# Side-chain replacements in a minibinder against a Bacteroidia thioredoxin

The target, thioredoxin from Bacteroidia: MSKRFYRIVKSGRPILVDFYADWCIPCRLMPPVLKEVKVQYKEKVRIIKVNVDHYPDIATRYHIHNIPAVLLFHDGKIKWSGVGVQKLTDISIALKEILI

The starting binder: DYEEWEDRILLIALDIMEEFYGEVFDFNKDMEELDRVVRRASAIVRRARRRGRRISRRALARIIRRLVRRYKRRRNQ

The site spans a helical face of the target (R4, F5, R7, I8), a strand running from R46 to N51, and neighbors including R13, Y20, K38, H54 and Y55. The binder meets it with two helices and their connecting loop. All structures and binding effects described here are computed, and none has been tested experimentally. Each step is compared with the template, the best design up to that point.

## F to V at position 25

Introducing F to V at position 25 brings a predicted decline in binding. In the binder's loop, F25 forms backbone hydrogen bonds with target I47 and K49, whereas V25 only grazes K49. The smaller side chain may support this pairing less well.

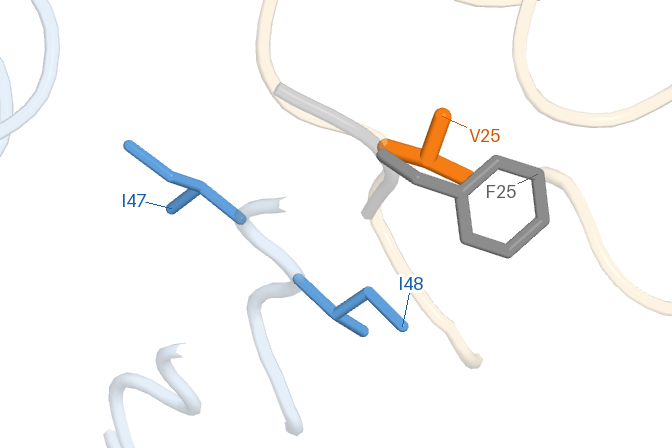
F to V at position 25 beside target I47 and I48, with the old side chain gray, the new one orange and target residues blue. Dashes in these pictures mark polar contacts in a single prediction; a bond that most other predictions lack is treated as absent in the text.

## D to Q at position 26

For D to Q at position 26, the computed verdict is a loss. Loop residue D26 hydrogen-bonds to target Y20 and rests against Y20 and K49. Glutamine barely reaches K49, and binder F25 and F27 lose backbone hydrogen bonds, suggesting that the longer side chain unsettles the loop.

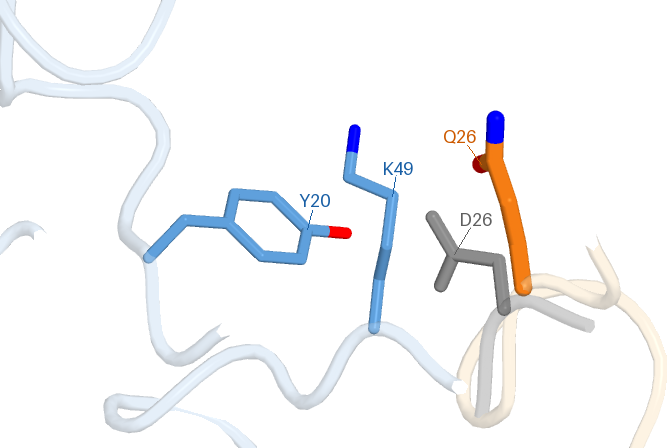
D to Q at position 26, with target Y20 and K49.

## D to G at position 26

With D to G at position 26, predicted binding holds steady. Glycine makes no lasting contact, but the binder shifts, trading some interactions for others, such as its M31 against target F5. This rearrangement may compensate. The template keeps D26.

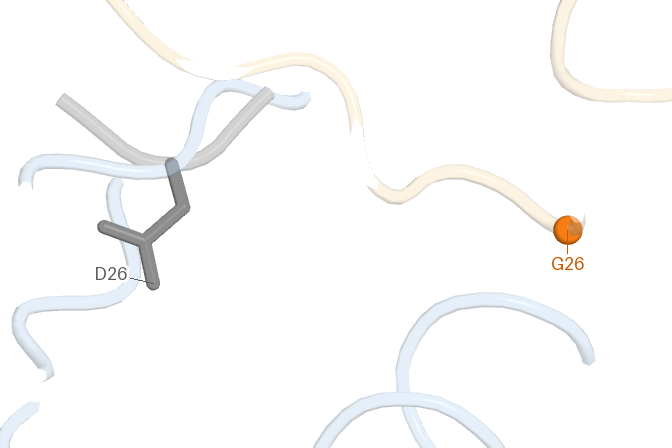
D to G at position 26, with the old binder laid onto the new pose and no target residue near enough to draw.

## E to N at position 18

Introducing E to N at position 18 gives no real shift in modeled binding. In the first helix, salt bridges to target K38 and R46 give way to a hydrogen bond with K38 involving the backbone. New packing by binder L10 and V24 may offset the loss. E18 stays.

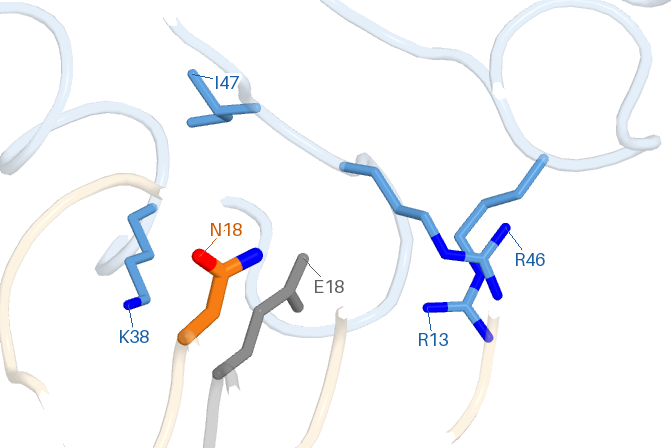
E to N at position 18, with target R13, K38, R46 and I47.

## L to N at position 14

The verdict on L to N at position 14 is a large predicted loss. From the first helix, L14 lies against target I8 and R46. With asparagine, no reliable binding arrangement emerges, plausibly because a short polar group cannot supply that hydrophobic cover.

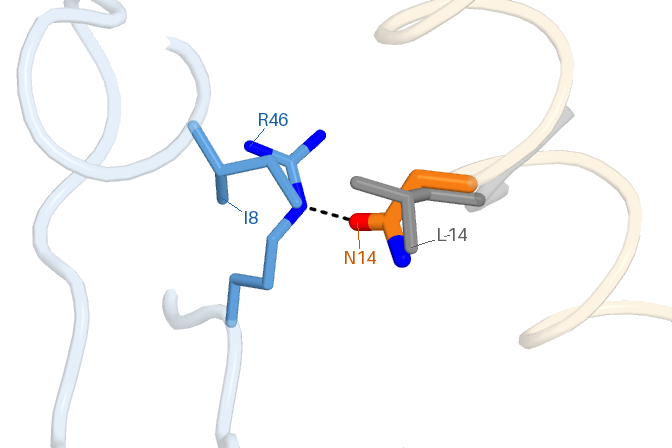
L to N at position 14, with target I8 and R46.

## F to I at position 27

With F to I at position 27, computed binding is about unchanged. At the start of the second helix, F27 nestles among target F5, I8, I48, V50 and Y55. Isoleucine loses I8, I48 and a hydrogen bond to Y55 but keeps the backbone bond to K49. The aromatic ring seems dispensable, although the template retains it.

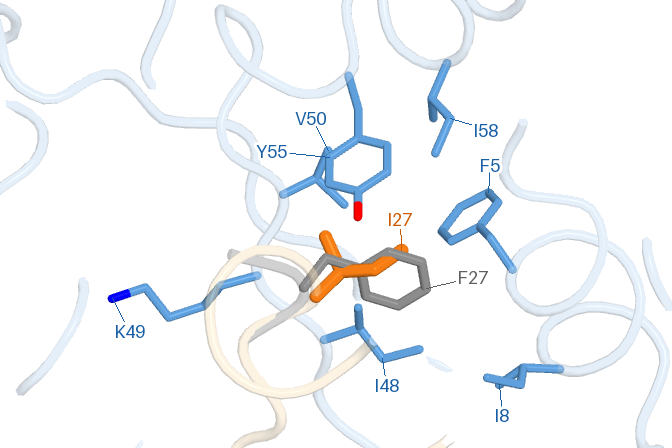
F to I at position 27, with target F5, I8, I48, K49, V50, Y55 and I58.

## L to Y at position 14 and F to H at position 25

Introducing L to Y at position 14 with F to H at position 25 lowers predicted binding. Y14 leaves target I8 for I48 and hydrogen-bonds to the I47 backbone, while H25 loses its own bond to I47. Binder E18 also loses its salt bridge to R46. Neither replacement can be blamed alone.

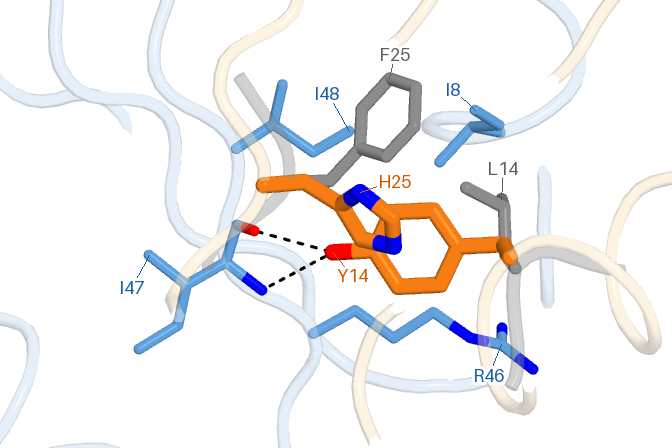
L to Y at position 14 and F to H at position 25, with target I8, R46, I47 and I48.

## F to Y at position 27 and D to Y at position 35

For F to Y at position 27 with D to Y at position 35, the modeled verdict is a large loss. No dependable pose is found. Y27 would bring a hydroxyl into a hydrophobic patch, and Y35 removes the second helix's salt bridge to target R4. Either or both could be responsible.

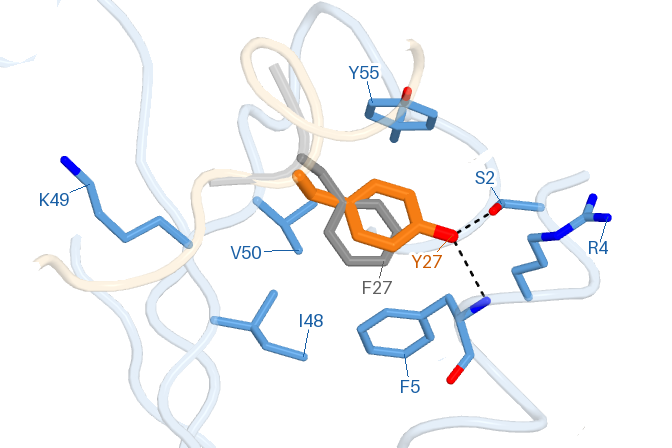
F to Y at position 27, with target S2, R4, F5, I48, K49, V50 and Y55.

## F to L at position 27

With F to L at position 27, predicted binding improves greatly. Leucine gives up target I8 but preserves the other packing and both hydrogen bonds, while binder L10 gains contact with R4. The contacts hardly explain so large a gain; leucine may simply fit the patch more comfortably. This design becomes the template.

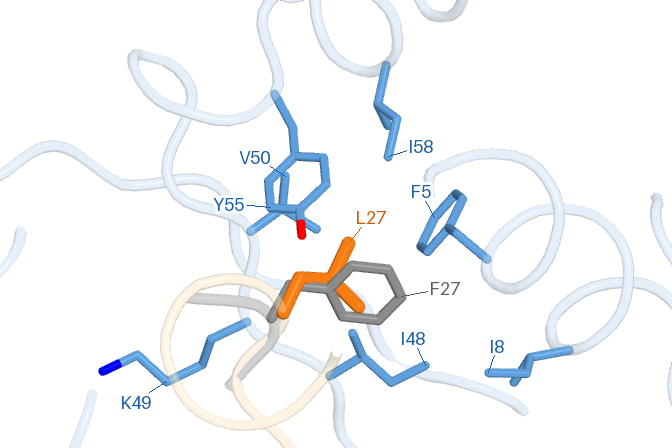
F to L at position 27, with target F5, I8, I48, K49, V50, Y55 and I58.

## D to N at position 35

Introducing D to N at position 35 produces a decline in computed binding. The salt bridge to target R4 becomes a hydrogen bond, and binder positions 31 and 35 lose contact with M1. Since the two side chains are similar in size, the charge probably matters.

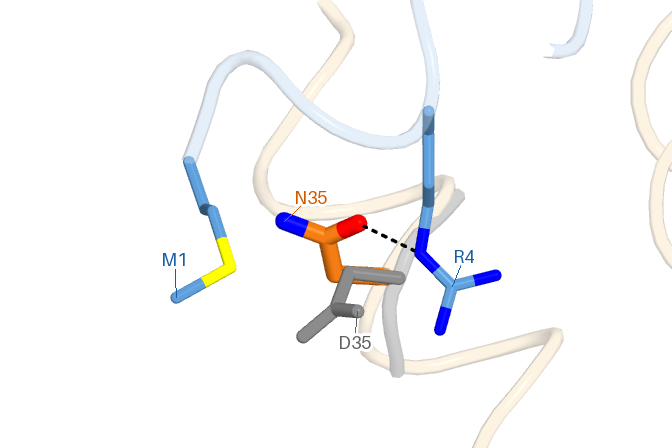
D to N at position 35, with target M1 and R4.

## N to Q at position 28

The predicted verdict on N to Q at position 28 is neutral. This second-helix residue still touches target H54 but no longer hydrogen-bonds to it, so that bond appears to contribute little. The template keeps N28.

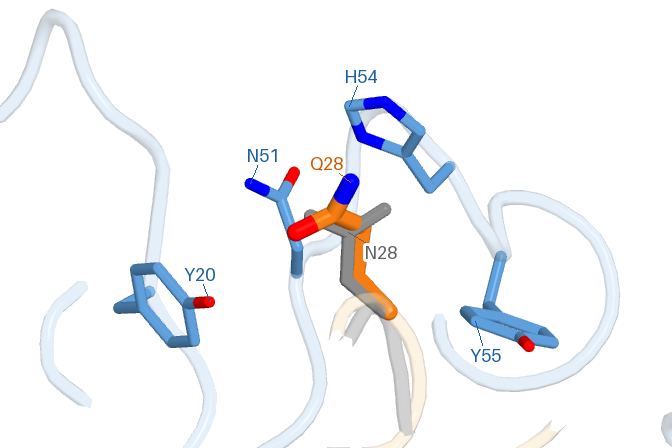
N to Q at position 28, with target Y20, N51, H54 and Y55.

## E to Y at position 6

With E to Y at position 6, modeled binding weakens. E6, in the first helix, has no stable target contact, whereas tyrosine lies against target R4 and R7 and hydrogen-bonds to R4. These additions do not explain the decline, though removing negative charge near two arginines might.

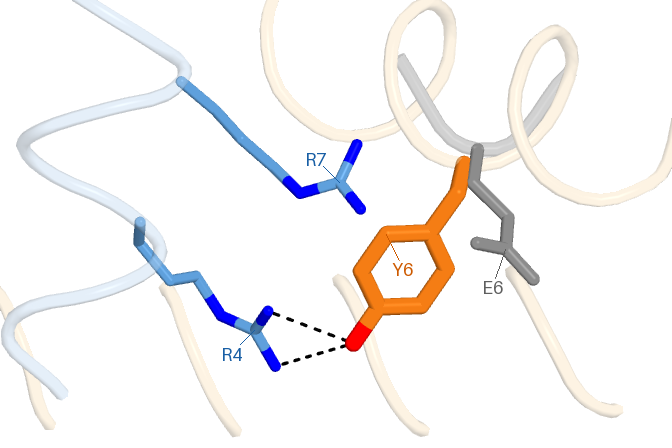
E to Y at position 6, with target R4 and R7.

## V to I at position 24 and N to Q at position 28

Introducing V to I at position 24 with N to Q at position 28 leaves predicted binding much the same. In the loop, I24 adds target L34 to its contacts with I47 and K49, and this time Q28 keeps the hydrogen bond to H54. Neither replacement is carried forward.

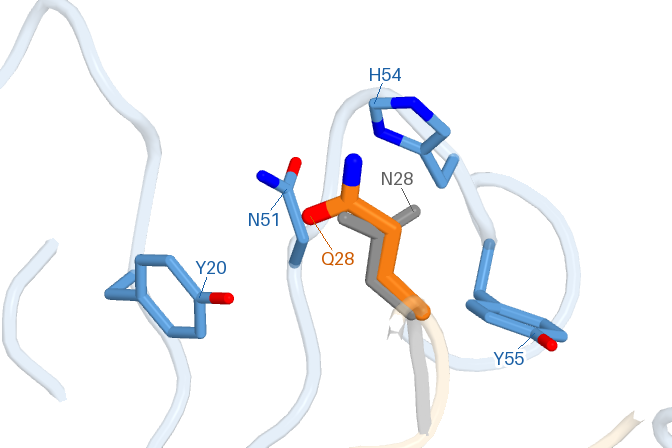
N to Q at position 28, with target Y20, N51, H54 and Y55.

## L to D at position 11 and F to I at position 25

For L to D at position 11 with F to I at position 25, the computed verdict is a gain. In the first helix, L11 only leans on target S11, whereas D11 forms salt bridges with R13 and R46 and a backbone hydrogen bond with R46. I25 preserves the strand pairing and adds packing on I48. Their separate contributions are unknown, and both enter the template.

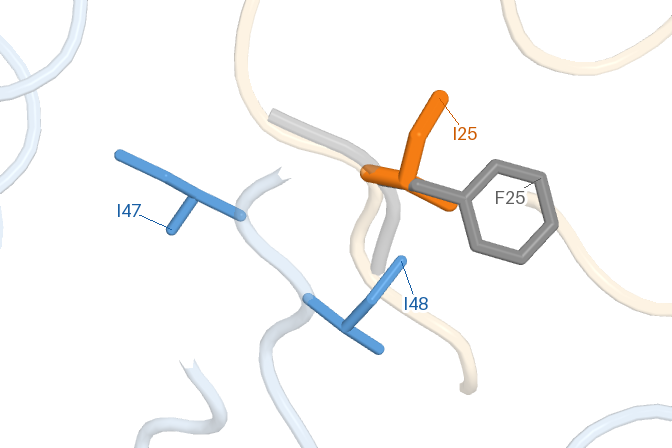
F to I at position 25, with target I47 and I48.

## D to N at position 7

With D to N at position 7, predicted binding weakens. The first helix's salt bridge from this position to target R7 becomes a hydrogen bond. Binder E3 now pairs with R7, but apparently does not make up for the lost charge.

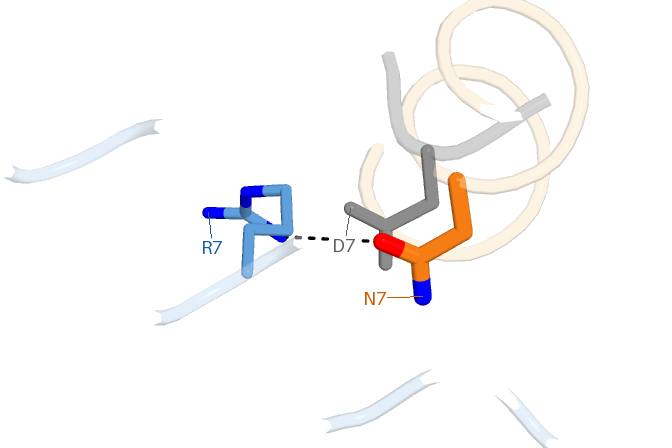
D to N at position 7, with target R7.

## L to I at position 27

Introducing L to I at position 27 causes a steep decline in modeled binding. Isoleucine keeps both hydrogen bonds but loses target F5. It touched F5 in the earlier template and merely matched phenylalanine, so that contact is unlikely to be the whole explanation. Branching next to the backbone may suit this position less well than leucine's shape.

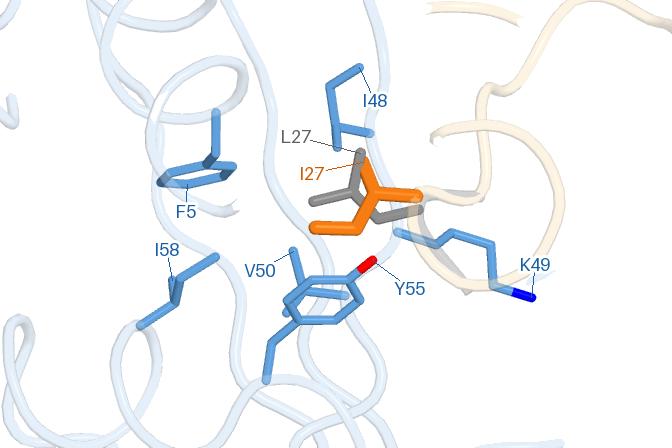
L to I at position 27, with target F5, I48, K49, V50, Y55 and I58.

## E to Y at position 18

The verdict on E to Y at position 18 is a large predicted loss. Tyrosine rests on target R46 and hydrogen-bonds to the I47 backbone, but both salt bridges disappear and binder I25 leaves I48. Asparagine also lacked those bridges and was tolerated in an earlier template, so the ring's bulk may be the greater problem.

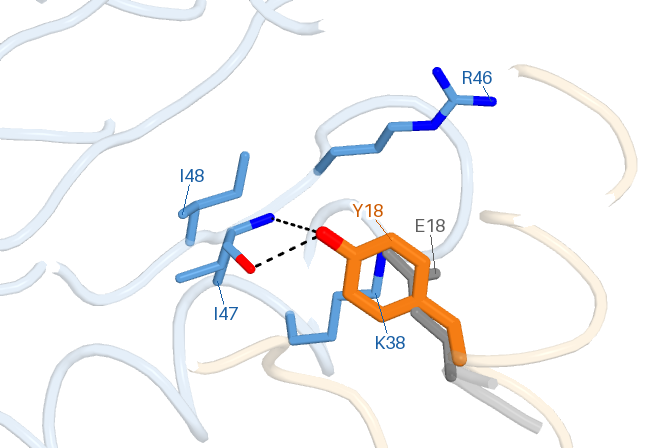
E to Y at position 18, with target K38, R46, I47 and I48.

## What the target asks of a binder

The best design carries L to D at position 11, F to I at position 25 and F to L at position 27, and is predicted to bind far better than the start, with a confidently modeled interface.

Its sequence: DYEEWEDRILDIALDIMEEFYGEVIDLNKDMEELDRVVRRASAIVRRARRRGRRISRRALARIIRRLVRRYKRRRNQ

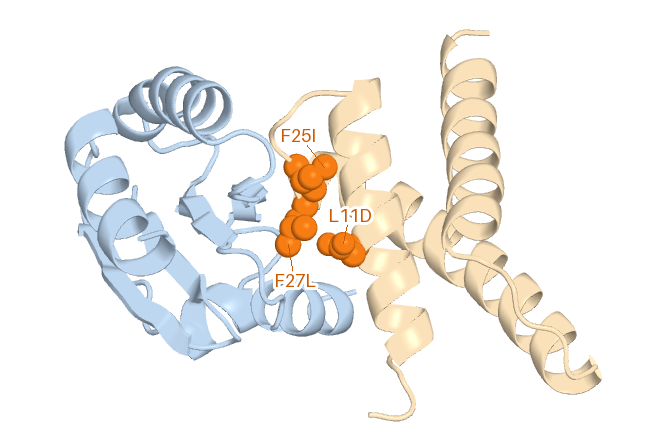
The final complex, with the target pale blue, the binder pale orange and side chains that differ from the start as orange spheres.

The predictions favor a hydrophobic center built around backbone pairing of binder positions 25 and 27 with target I47 and K49. Position 27 does best with leucine against target F5, I48, V50 and Y55, and position 14 with leucine over I8 and R46. Position 25 accommodates phenylalanine or isoleucine, beside D26 facing target Y20.

Around this center, the predictions favor acidic side chains: binder D7 for target R7, D35 for R4, and D11, D15 and E18 for the basic group of R13, K38 and R46. Support for D11 comes from a paired replacement, and D15 was never varied. Positions 24 and 28 tolerate conservative changes. The models disfavor neutralizing position 7 or 35, asparagine at 14, valine at 25, glutamine at 26, isoleucine in place of leucine at 27, and tyrosine at 6 or 18.